# Reshaping a minibinder for a formaldehyde-activating enzyme

A phenylalanine sits on a loop of the glutathione-dependent formaldehyde-activating enzyme from Ewingella americana, offering its flat, oily ring to a partner. That enzyme was the target here, and a 65-residue minibinder started out with side chains from both of its helices gathered around the ring.

Target sequence: MSEQKSSHKGHCRCGKVELTITRPPIMTAACHCTGCQRMTSSAFSMGALVPADAFAVTRGEPEIGGLHGDSNHYHCGHCKSWLFSRPTGFESIVIVKTVMFDDLRDLPPFMETWTSEKLPWASTPAAHSYAQFPPPADLPKLIQQFASR

Starting binder: VIEELRKEIEELEKKKEEFEKRLNELKKNKNYDKFDLQILAWAIDIIKMMIEELRELIEEEERKA

Computed backbone of the complex, before any changes:
Amino acid sequence: MSEQKSSHKGHCRCGKVELTITRPPIMTAACHCTGCQRMTSSAFSMGALVPADAFAVTRGEPEIGGLHGDSNHYHCGHCKSWLFSRPTGFESIVIVKTVMFDDLRDLPPFMETWTSEKLPWASTPAAHSYAQFPPPADLPKLIQQFASR
Amino acid sequence: VIEELRKEIEELEKKKEEFEKRLNELKKNKNYDKFDLQILAWAIDIIKMMIEELRELIEEEERKA
């Protein structure tokens, strides 16, 4: 019998900030927007939606980046790795950067957003692709489909 | 229990309305941050799911009476 893993550990590039997730993500997404390209120096950012009560910073103190307001983007103060983001004023969720986690970095995106801005050569195995983002009614269905996979 | 759940729903409805306003205001900026817009949209959807779960709990408690 397999046991569900009780925690996933992650860290920034330099190791000064350490993170833990104690429950599986409820969604994984690649965001192709040009802001994510510039923020990651890559074709897209890889994120996972996690309940906030399942997430903790276990070492170090992430810093909010200069771009903030509607969302806060948290970075390591030393190596500048983008670690997670939170919507301002909503404490129930966090969007973590999956490549920072030992056990999540191989998890493919289930959905992808802002493909209208994707690099022409970039592709993902995402089952659901959106030119911008899903219509309001779709996210709950996508979360259920992700849980069932 | 039921009254507490109803108050929780009321607070979530207010937060949803606040986020809907923020999303609409963000869209007015020609150079809006697309990831921020996406995060706000996701937050709104999660709040809707939380409200629905609380309504189901109220229905369950009403059946016990």

All structures and binding changes described here came from computational prediction, and none was measured.

The loop residue was the target's Phe90, met by the binder's Phe19 from the first helix and Ala43, Ile46 and Ile47 from the second. The second helix supplied most of the interface, running from the target's Cys33 and Trp114 to its Pro140 and Ile143. Each trial altered the best design so far, called the working design, and was compared with it.

## Trial 1: A43F

A43F was predicted to bind more weakly. The binder's Ala43 had rested its methyl group against the target's Phe90, and with phenylalanine there, no reliable bound arrangement emerged. Aromatic rings often pair well, but this spot probably lacked room for another.

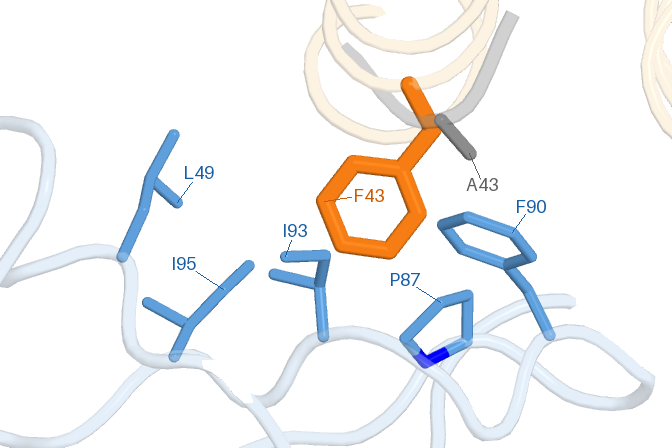
A43F near the target's Pro87, Phe90 and Ile93, with the old side chain in gray, the new one in orange and target residues in blue. Each close-up shows one of several predicted models, with close polar atoms joined by dashes; the description keeps to bonds found in a majority of the models.

## Trial 2: K34V/F35Y/A43V

Predicted binding was reduced by K34V/F35Y/A43V. Early in the binder's second helix, Lys34 had formed a salt bridge with the target's Glu117, while Phe35 lay against the target's Cys36, His73 and Trp82. The variant could not be placed with confidence. The lost charge, the added hydroxyl or the bulkier valine beside the target's Phe90 could each have been responsible.

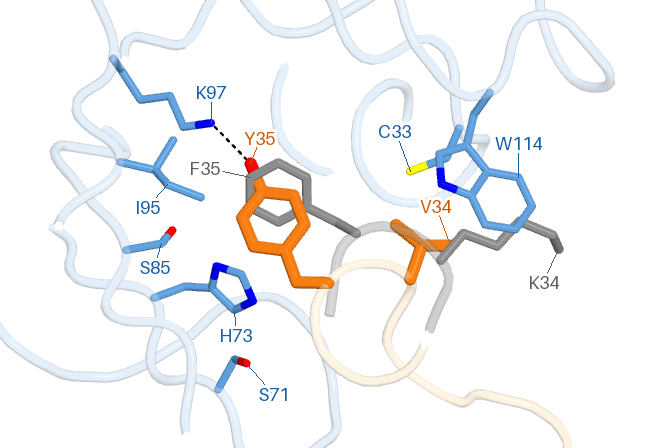
K34V and F35Y with target residues including Cys33, His73 and Trp114.

## Trial 3: I39Q

I39Q left predicted binding essentially unchanged. The binder's Ile39 had touched the target's Pro87 and Ile95, and glutamine kept only the Ile95 contact. Its methylene groups may have stood in for part of the isoleucine, but the change offered no clear advantage and was not kept.

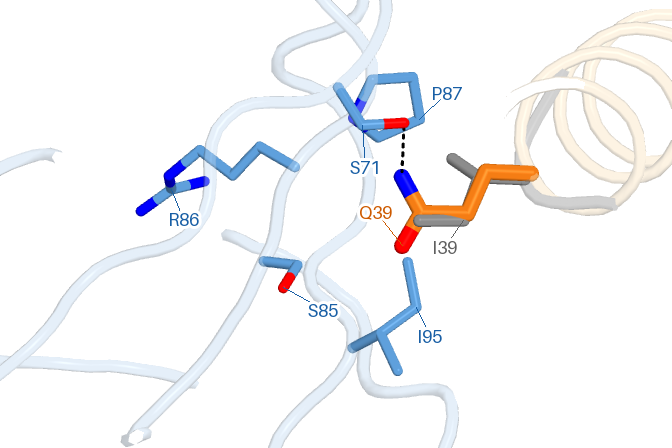
I39Q beside the target's Ser71, Ser85, Arg86, Pro87 and Ile95.

## Trial 4: L40V

The L40V variant was predicted to bind more tightly. Like leucine before it, valine at this second-helix position leaned on the target's Asp70. The difference appeared next door, where the binder's Ile39 gained contacts with the target's Ser71 and Arg86, so the shorter side chain may have let the helix settle closer. L40V became part of the working design.

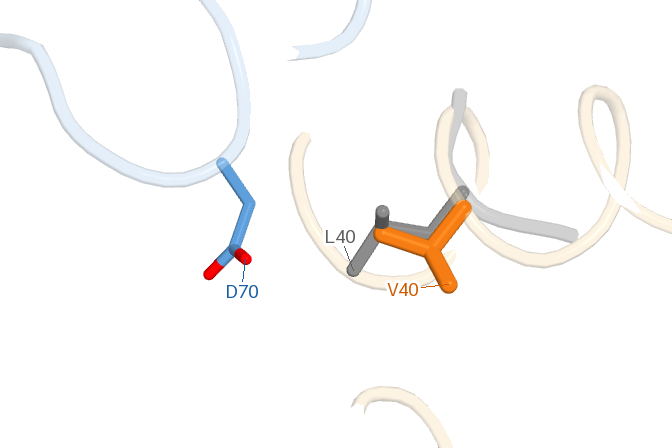
L40V next to the target's Asp70.

## Trial 5: F35I/A41S/M49V

F35I/A41S/M49V was predicted to destabilize the complex greatly. Isoleucine at binder position 35 still reached the target's Cys36 and His73, but no longer Ser71 or Ser85. The binder's Ser41 only grazed the target's Phe133, and Val49 lost methionine's hold on the target's Pro140 and Ile143.

The binder also shifted, giving up hydrogen bonds to the target's Trp114 and the backbone of Ser71. Thinner packing at both ends of the interface was a plausible cause, though no single change could be blamed.

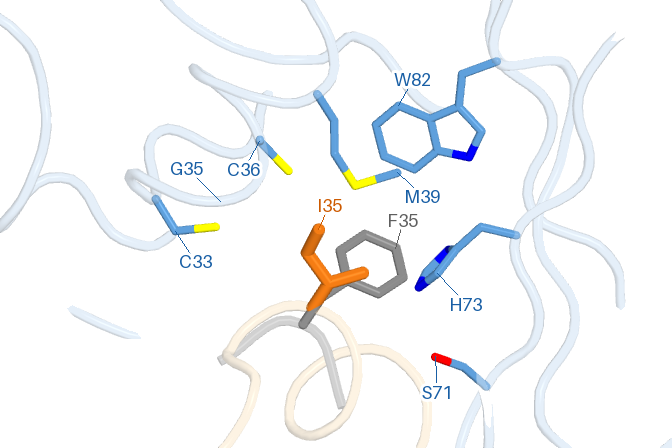
F35I among target residues including Cys36, Ser71, His73 and Trp82.

## Trial 6: K34A/F35H/Q38H

Predicted binding fell sharply with K34A/F35H/Q38H. In the working design, the binder's Gln38 had hydrogen-bonded to the target's Thr113 and Trp114, which a less flexible histidine might not manage. The other changes removed the charge facing the target's Glu117 and replaced the binder's Phe35 with a smaller, more polar ring. No dependable model of the complex emerged to show which contacts survived.

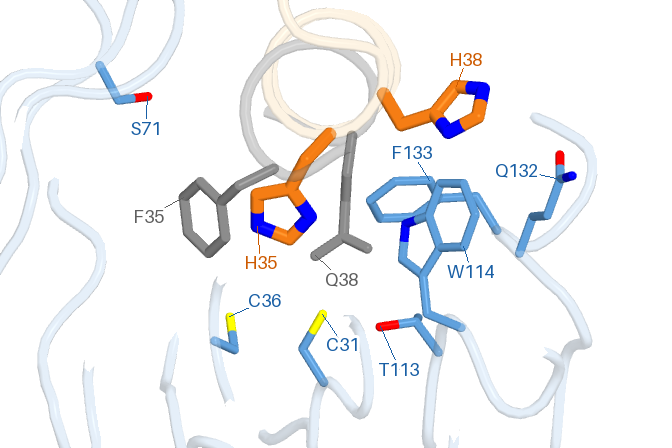
F35H and Q38H near the target's Cys36, Ser71, Thr113 and Trp114.

## Trial 7: R22D/W42I/D45N

R22D/W42I/D45N was predicted to be very harmful. Arg22, on the binder's first helix, had made a salt bridge with the target's Asp70. On the second helix, Trp42 had covered the target's Met111 and Leu139, with Asp45 also touching Leu139. The variant's position was uncertain, but setting one negative charge against another and removing a broad indole ring were both likely costs.

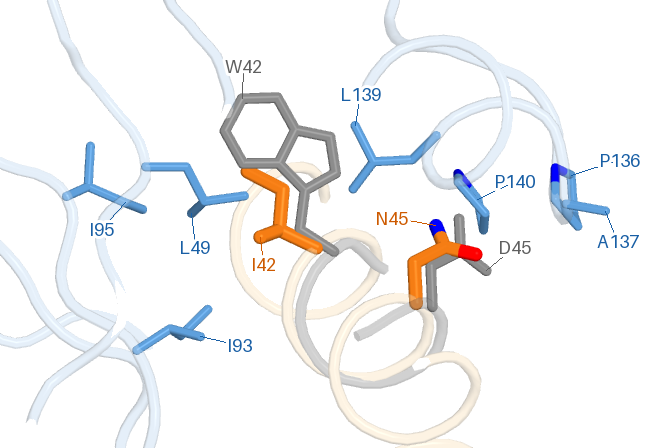
W42I and D45N laid onto the earlier design's pose, near the target's Leu49, Pro136 and Leu139.

## Trial 8: Q38M

Q38M was predicted to be harmless, though no better. Methionine gave up glutamine's hydrogen bonds to the target's Thr113 and Trp114, stayed against Thr113 and Phe133, and reached Cys31 as well. Elsewhere, the binder's Ile39 lost touch with the target's Arg86. Nonpolar packing may have roughly repaid the missing hydrogen bonds. The working design kept Gln38.

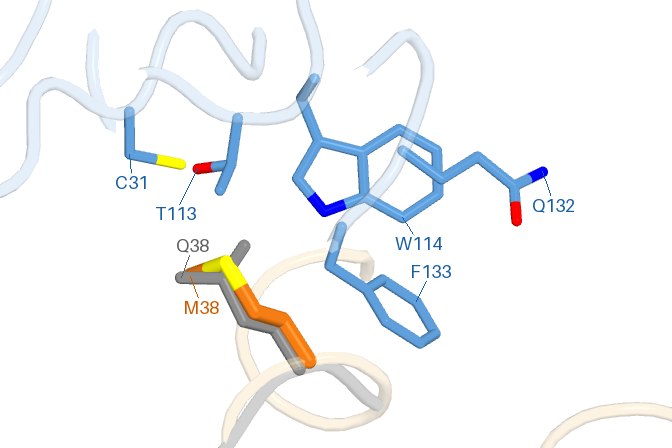
Q38M with the target's Cys31, Thr113, Trp114, Gln132 and Phe133.

## Trial 9: D36L/I47F/M49E

With D36L/I47F/M49E, the binder was predicted to bind far more weakly. Its Asp36 had hydrogen-bonded to the side chain and backbone of the target's Ser71, something a leucine side chain cannot do. The other changes put a bulkier group by the target's Phe90 and a charge by its nonpolar Pro140 and Ile143. Any of these might explain why the variant found no convincing fit.

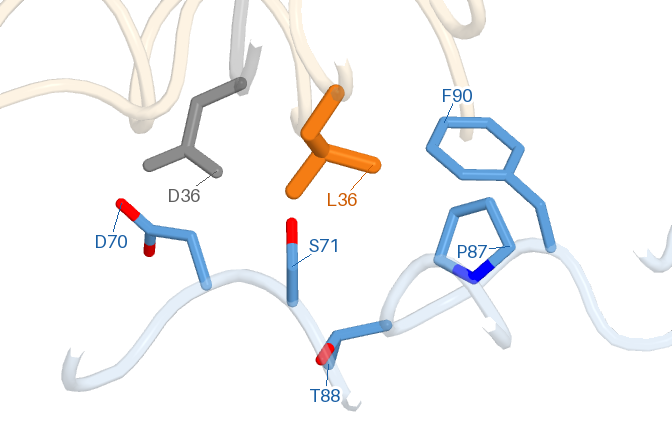
D36L near the target's Asp70, Ser71 and Pro87.

## Trial 10: F19H/D45E/I47V

F19H/D45E/I47V greatly reduced predicted binding. The binder's Phe19 and Ile47 had both bordered the target's Phe90, and their replacements were more polar and smaller, respectively. Glutamate meanwhile lengthened the acidic side chain beside the target's Leu139. Poorer matching of these oily surfaces seemed possible, but the modelled complex was too uncertain to confirm it.

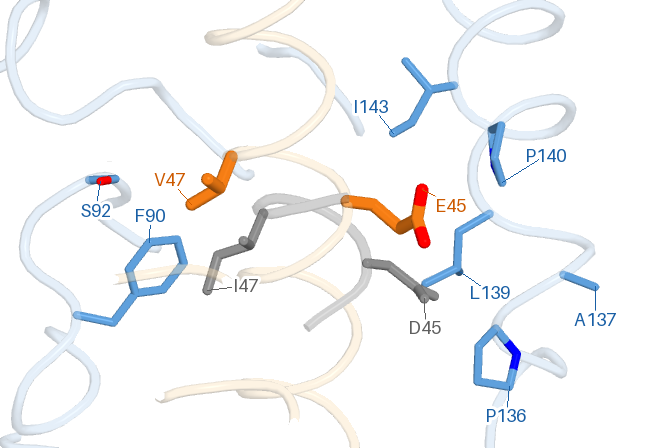
D45E and I47V with target residues including Phe90, Pro136 and Leu139.

## Trial 11: R22K

R22K was predicted to weaken binding. Lysine preserved the salt bridge to the target's Asp70 and also lay against that residue, yet the binder's Ile39 lost its contacts with the target's Ser71 and Arg86. Charge alone was apparently insufficient. Arginine's longer reach and broad guanidinium group may have allowed the helices to sit better.

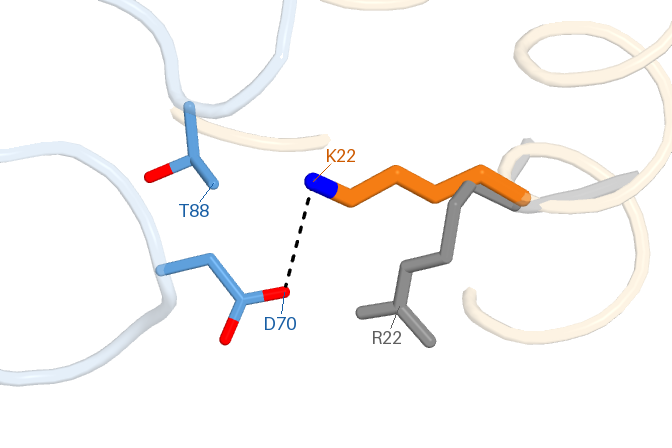
R22K beside the target's Asp70 and Thr88.

## Trial 12: F19M/L26Y/F35I

F19M/L26Y/F35I was predicted to destabilize the complex. On the binder's first helix, Tyr26 added a hydrogen bond to the target's Asp70, which leucine had merely touched, but Met19 only brushed the target's Phe90 loop. The binder's Ile35 met the target's Cys31 and Cys36 while losing Ser71, His73 and Ser85.

Nearby hydrogen bonds rearranged, and the binder's Ile39 again slipped off the target's Ser71 and Arg86. The new polar contacts seemingly could not make up for the lost packing.

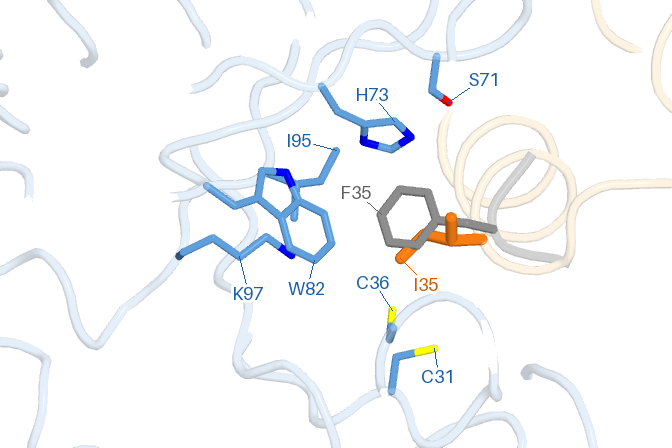
F35I near the target's Cys31, Cys36, Ser71 and His73.

## Trial 13: A43W/D45W/I46K

A large drop in predicted binding followed A43W/D45W/I46K. The binder's Ile46 had nestled among the target's Phe90, Ile93 and Leu139, an unwelcoming place for a charged lysine. Tryptophan at binder position 43 may also have caused the crowding suspected with A43F. The variant had no trustworthy placement, and the effect of its Trp45 could not be separated out.

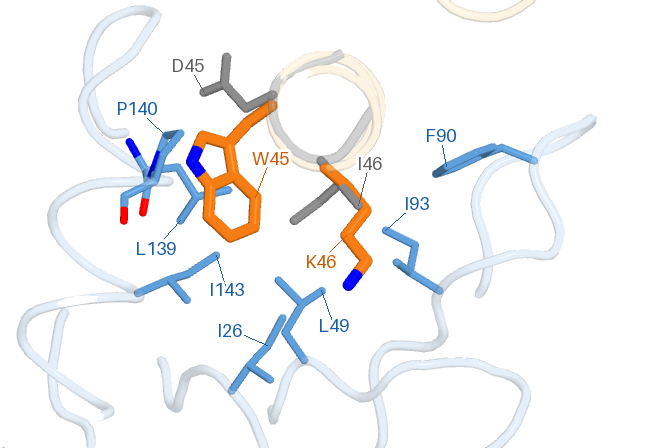
D45W and I46K laid onto the earlier design's pose, near the target's Phe90, Ile93, Leu139 and Pro140.

## Trial 14: R22S/Q38L/I39A

R22S/Q38L/I39A was predicted to be strongly destabilizing. It removed the charge that paired with the target's Asp70, the amide that bonded to its Thr113 and Trp114, and most of the side chain that lay on its Pro87 and Ile95. No clear binding mode remained. Binder positions 38 and 39 had each tolerated a different substitution, so the cause may have been these particular replacements, the missing arginine or the combination.

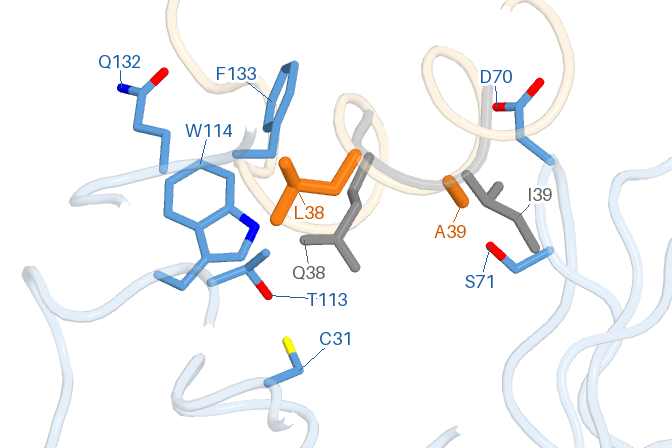
Q38L and I39A laid onto the earlier design's pose, with the target's Ser71, Thr113, Trp114 and Phe133.

## Trial 15: R22Q/I39M/I47V

The R22Q/I39M/I47V variant was predicted to bind much more weakly. Neutral glutamine could not reproduce the salt bridge to the target's Asp70, methionine changed the shape presented to its Pro87 and Ile95, and valine offered less surface to its Phe90. The new contacts could not be read reliably. Every variant that removed the positive charge at binder position 22 had fared very poorly, though always alongside other changes.

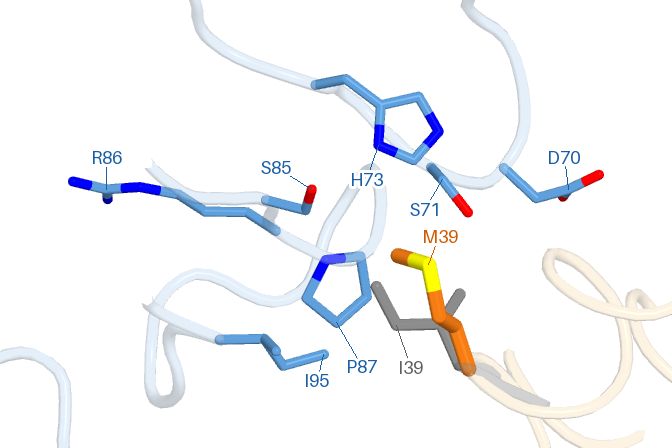
I39M laid onto the earlier design's pose, near the target's Ser71, Arg86, Pro87 and Ile95.

## Trial 16: D36E

D36E was predicted to be highly harmful. The binder's Asp36 had hydrogen-bonded to the target's Ser71 while sitting close to the like-charged Asp70 of the target. Glutamate added just one methylene, yet the binder no longer docked convincingly. The extra length probably spoiled the hydrogen-bond geometry or worsened the repulsion.

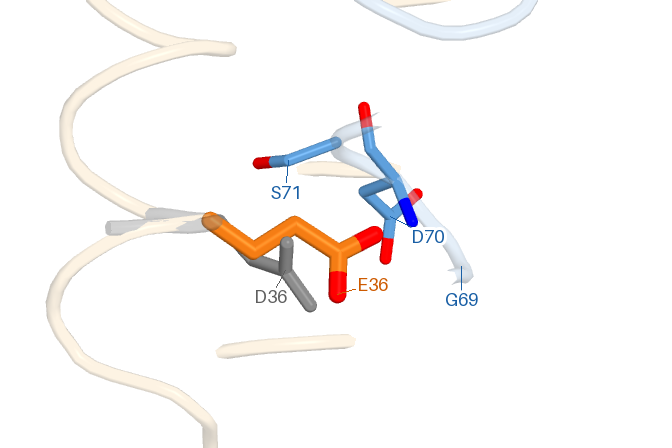
D36E beside the target's Gly69, Asp70 and Ser71.

## Trial 17: I39Y

I39Y reduced predicted binding. Tyrosine retained contact with the target's Ser71, Pro87 and Ile95 and traded Arg86 for Ser85. Its neighbors adjusted too: the binder's Phe35 left the target's Ser71 and touched the target's Met39, while the target's Asp70 lost contact with binder Leu26 and gained a backbone hydrogen bond with binder Asp36. The large ring may have fitted only by disturbing the surrounding packing.

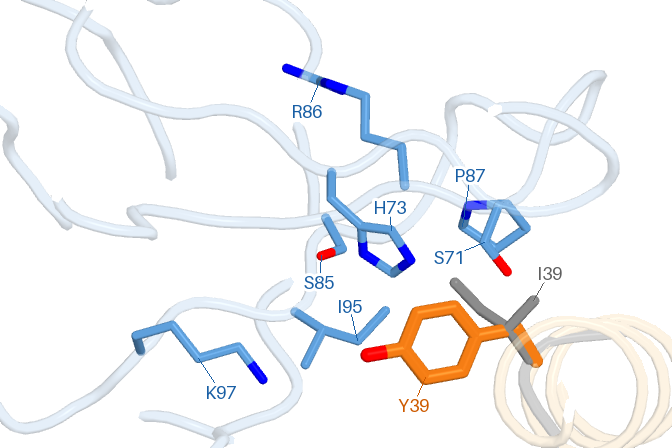
I39Y among target residues including Ser71, Ser85, Pro87 and Ile95.

## Trial 18: K34H/A41S/D45G

Predicted binding was greatly improved by K34H/A41S/D45G. The binder's His34 stayed against the target's Cys33 and Trp114 and replaced the salt bridge to Glu117 with a hydrogen bond. The binder's Ser41 kept alanine's contact with the target's Phe133 and added Pro136, while Gly45 only skimmed the target's Pro136, Leu139 and Pro140.

Elsewhere, binder residues Leu23, Gln38 and Ile39 gained packing against the target's Pro136, Trp114 and Ser85, respectively. Binder Leu26 and Gln38 lost theirs against the target's Asp70 and Thr113. Removing an aspartate from a nonpolar surface may have let the binder approach more closely, outweighing glycine's usual cost to a helix. None of the changes was tested alone, however, and A41S had also appeared in the much weaker prediction of trial 5. All three entered the working design.

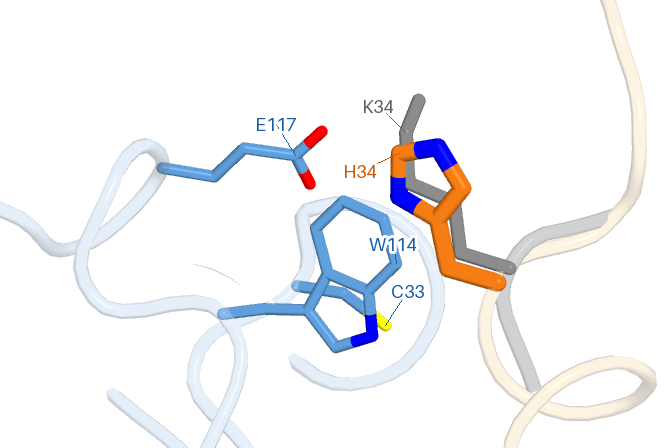
K34H with the target's Cys33, Trp114 and Glu117.

## The final design: K34H/L40V/A41S/D45G

The best design combined the changes from trials 4 and 18. It was predicted to bind far more tightly than the starting binder, and its interface was modelled with confidence.

Final binder: VIEELRKEIEELEKKKEEFEKRLNELKKNKNYDHFDLQIVSWAIGIIKMMIEELRELIEEEERKA

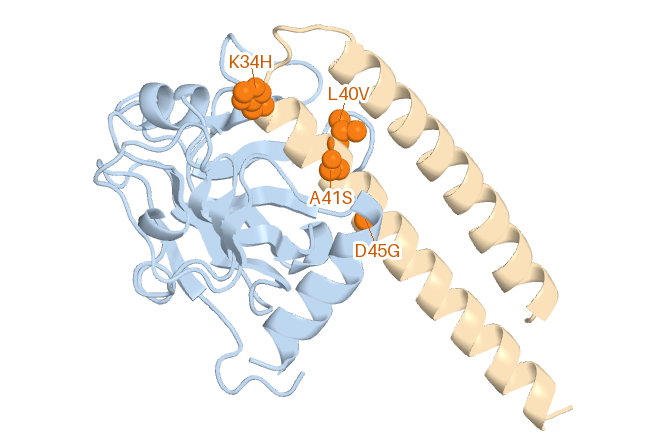
The whole final complex, with the target in pale blue, the binder in pale orange and side chains that differ from the start as orange spheres.

## What this target wants from a binder

The predictions favored a helix with a largely nonpolar face. The binder's Phe35 anchored one end among the target's Cys36, His73 and Trp82. In the middle, binder Trp42 spanned a patch including the target's Met111, Phe133 and Leu139, and at the far end, binder Met49 reached the target's Pro140 and Ile143. The binder's Phe19, Ile46, Ile47 and Met50 surrounded the target's Phe90, together with a small Ala43. Apart from position 43, support for these choices came only from contacts and combined changes.

Around the target's Asp70 and Ser71, the predictions favored exact shapes: arginine at binder position 22, aspartate at 36 and valine over leucine at 40. Position 38 accepted glutamine or methionine, and 39 accepted isoleucine or glutamine. Histidine at 34, serine at 41 and glycine at 45 were favored as a set.

The predictions argued against large rings at binder positions 39 and 43 and, less directly, against charges at 46 and 49 or replacing the aromatic anchors. Even swaps that preserved charge reduced predicted binding at positions 22 and 36, where side-chain length and shape appeared to matter as well.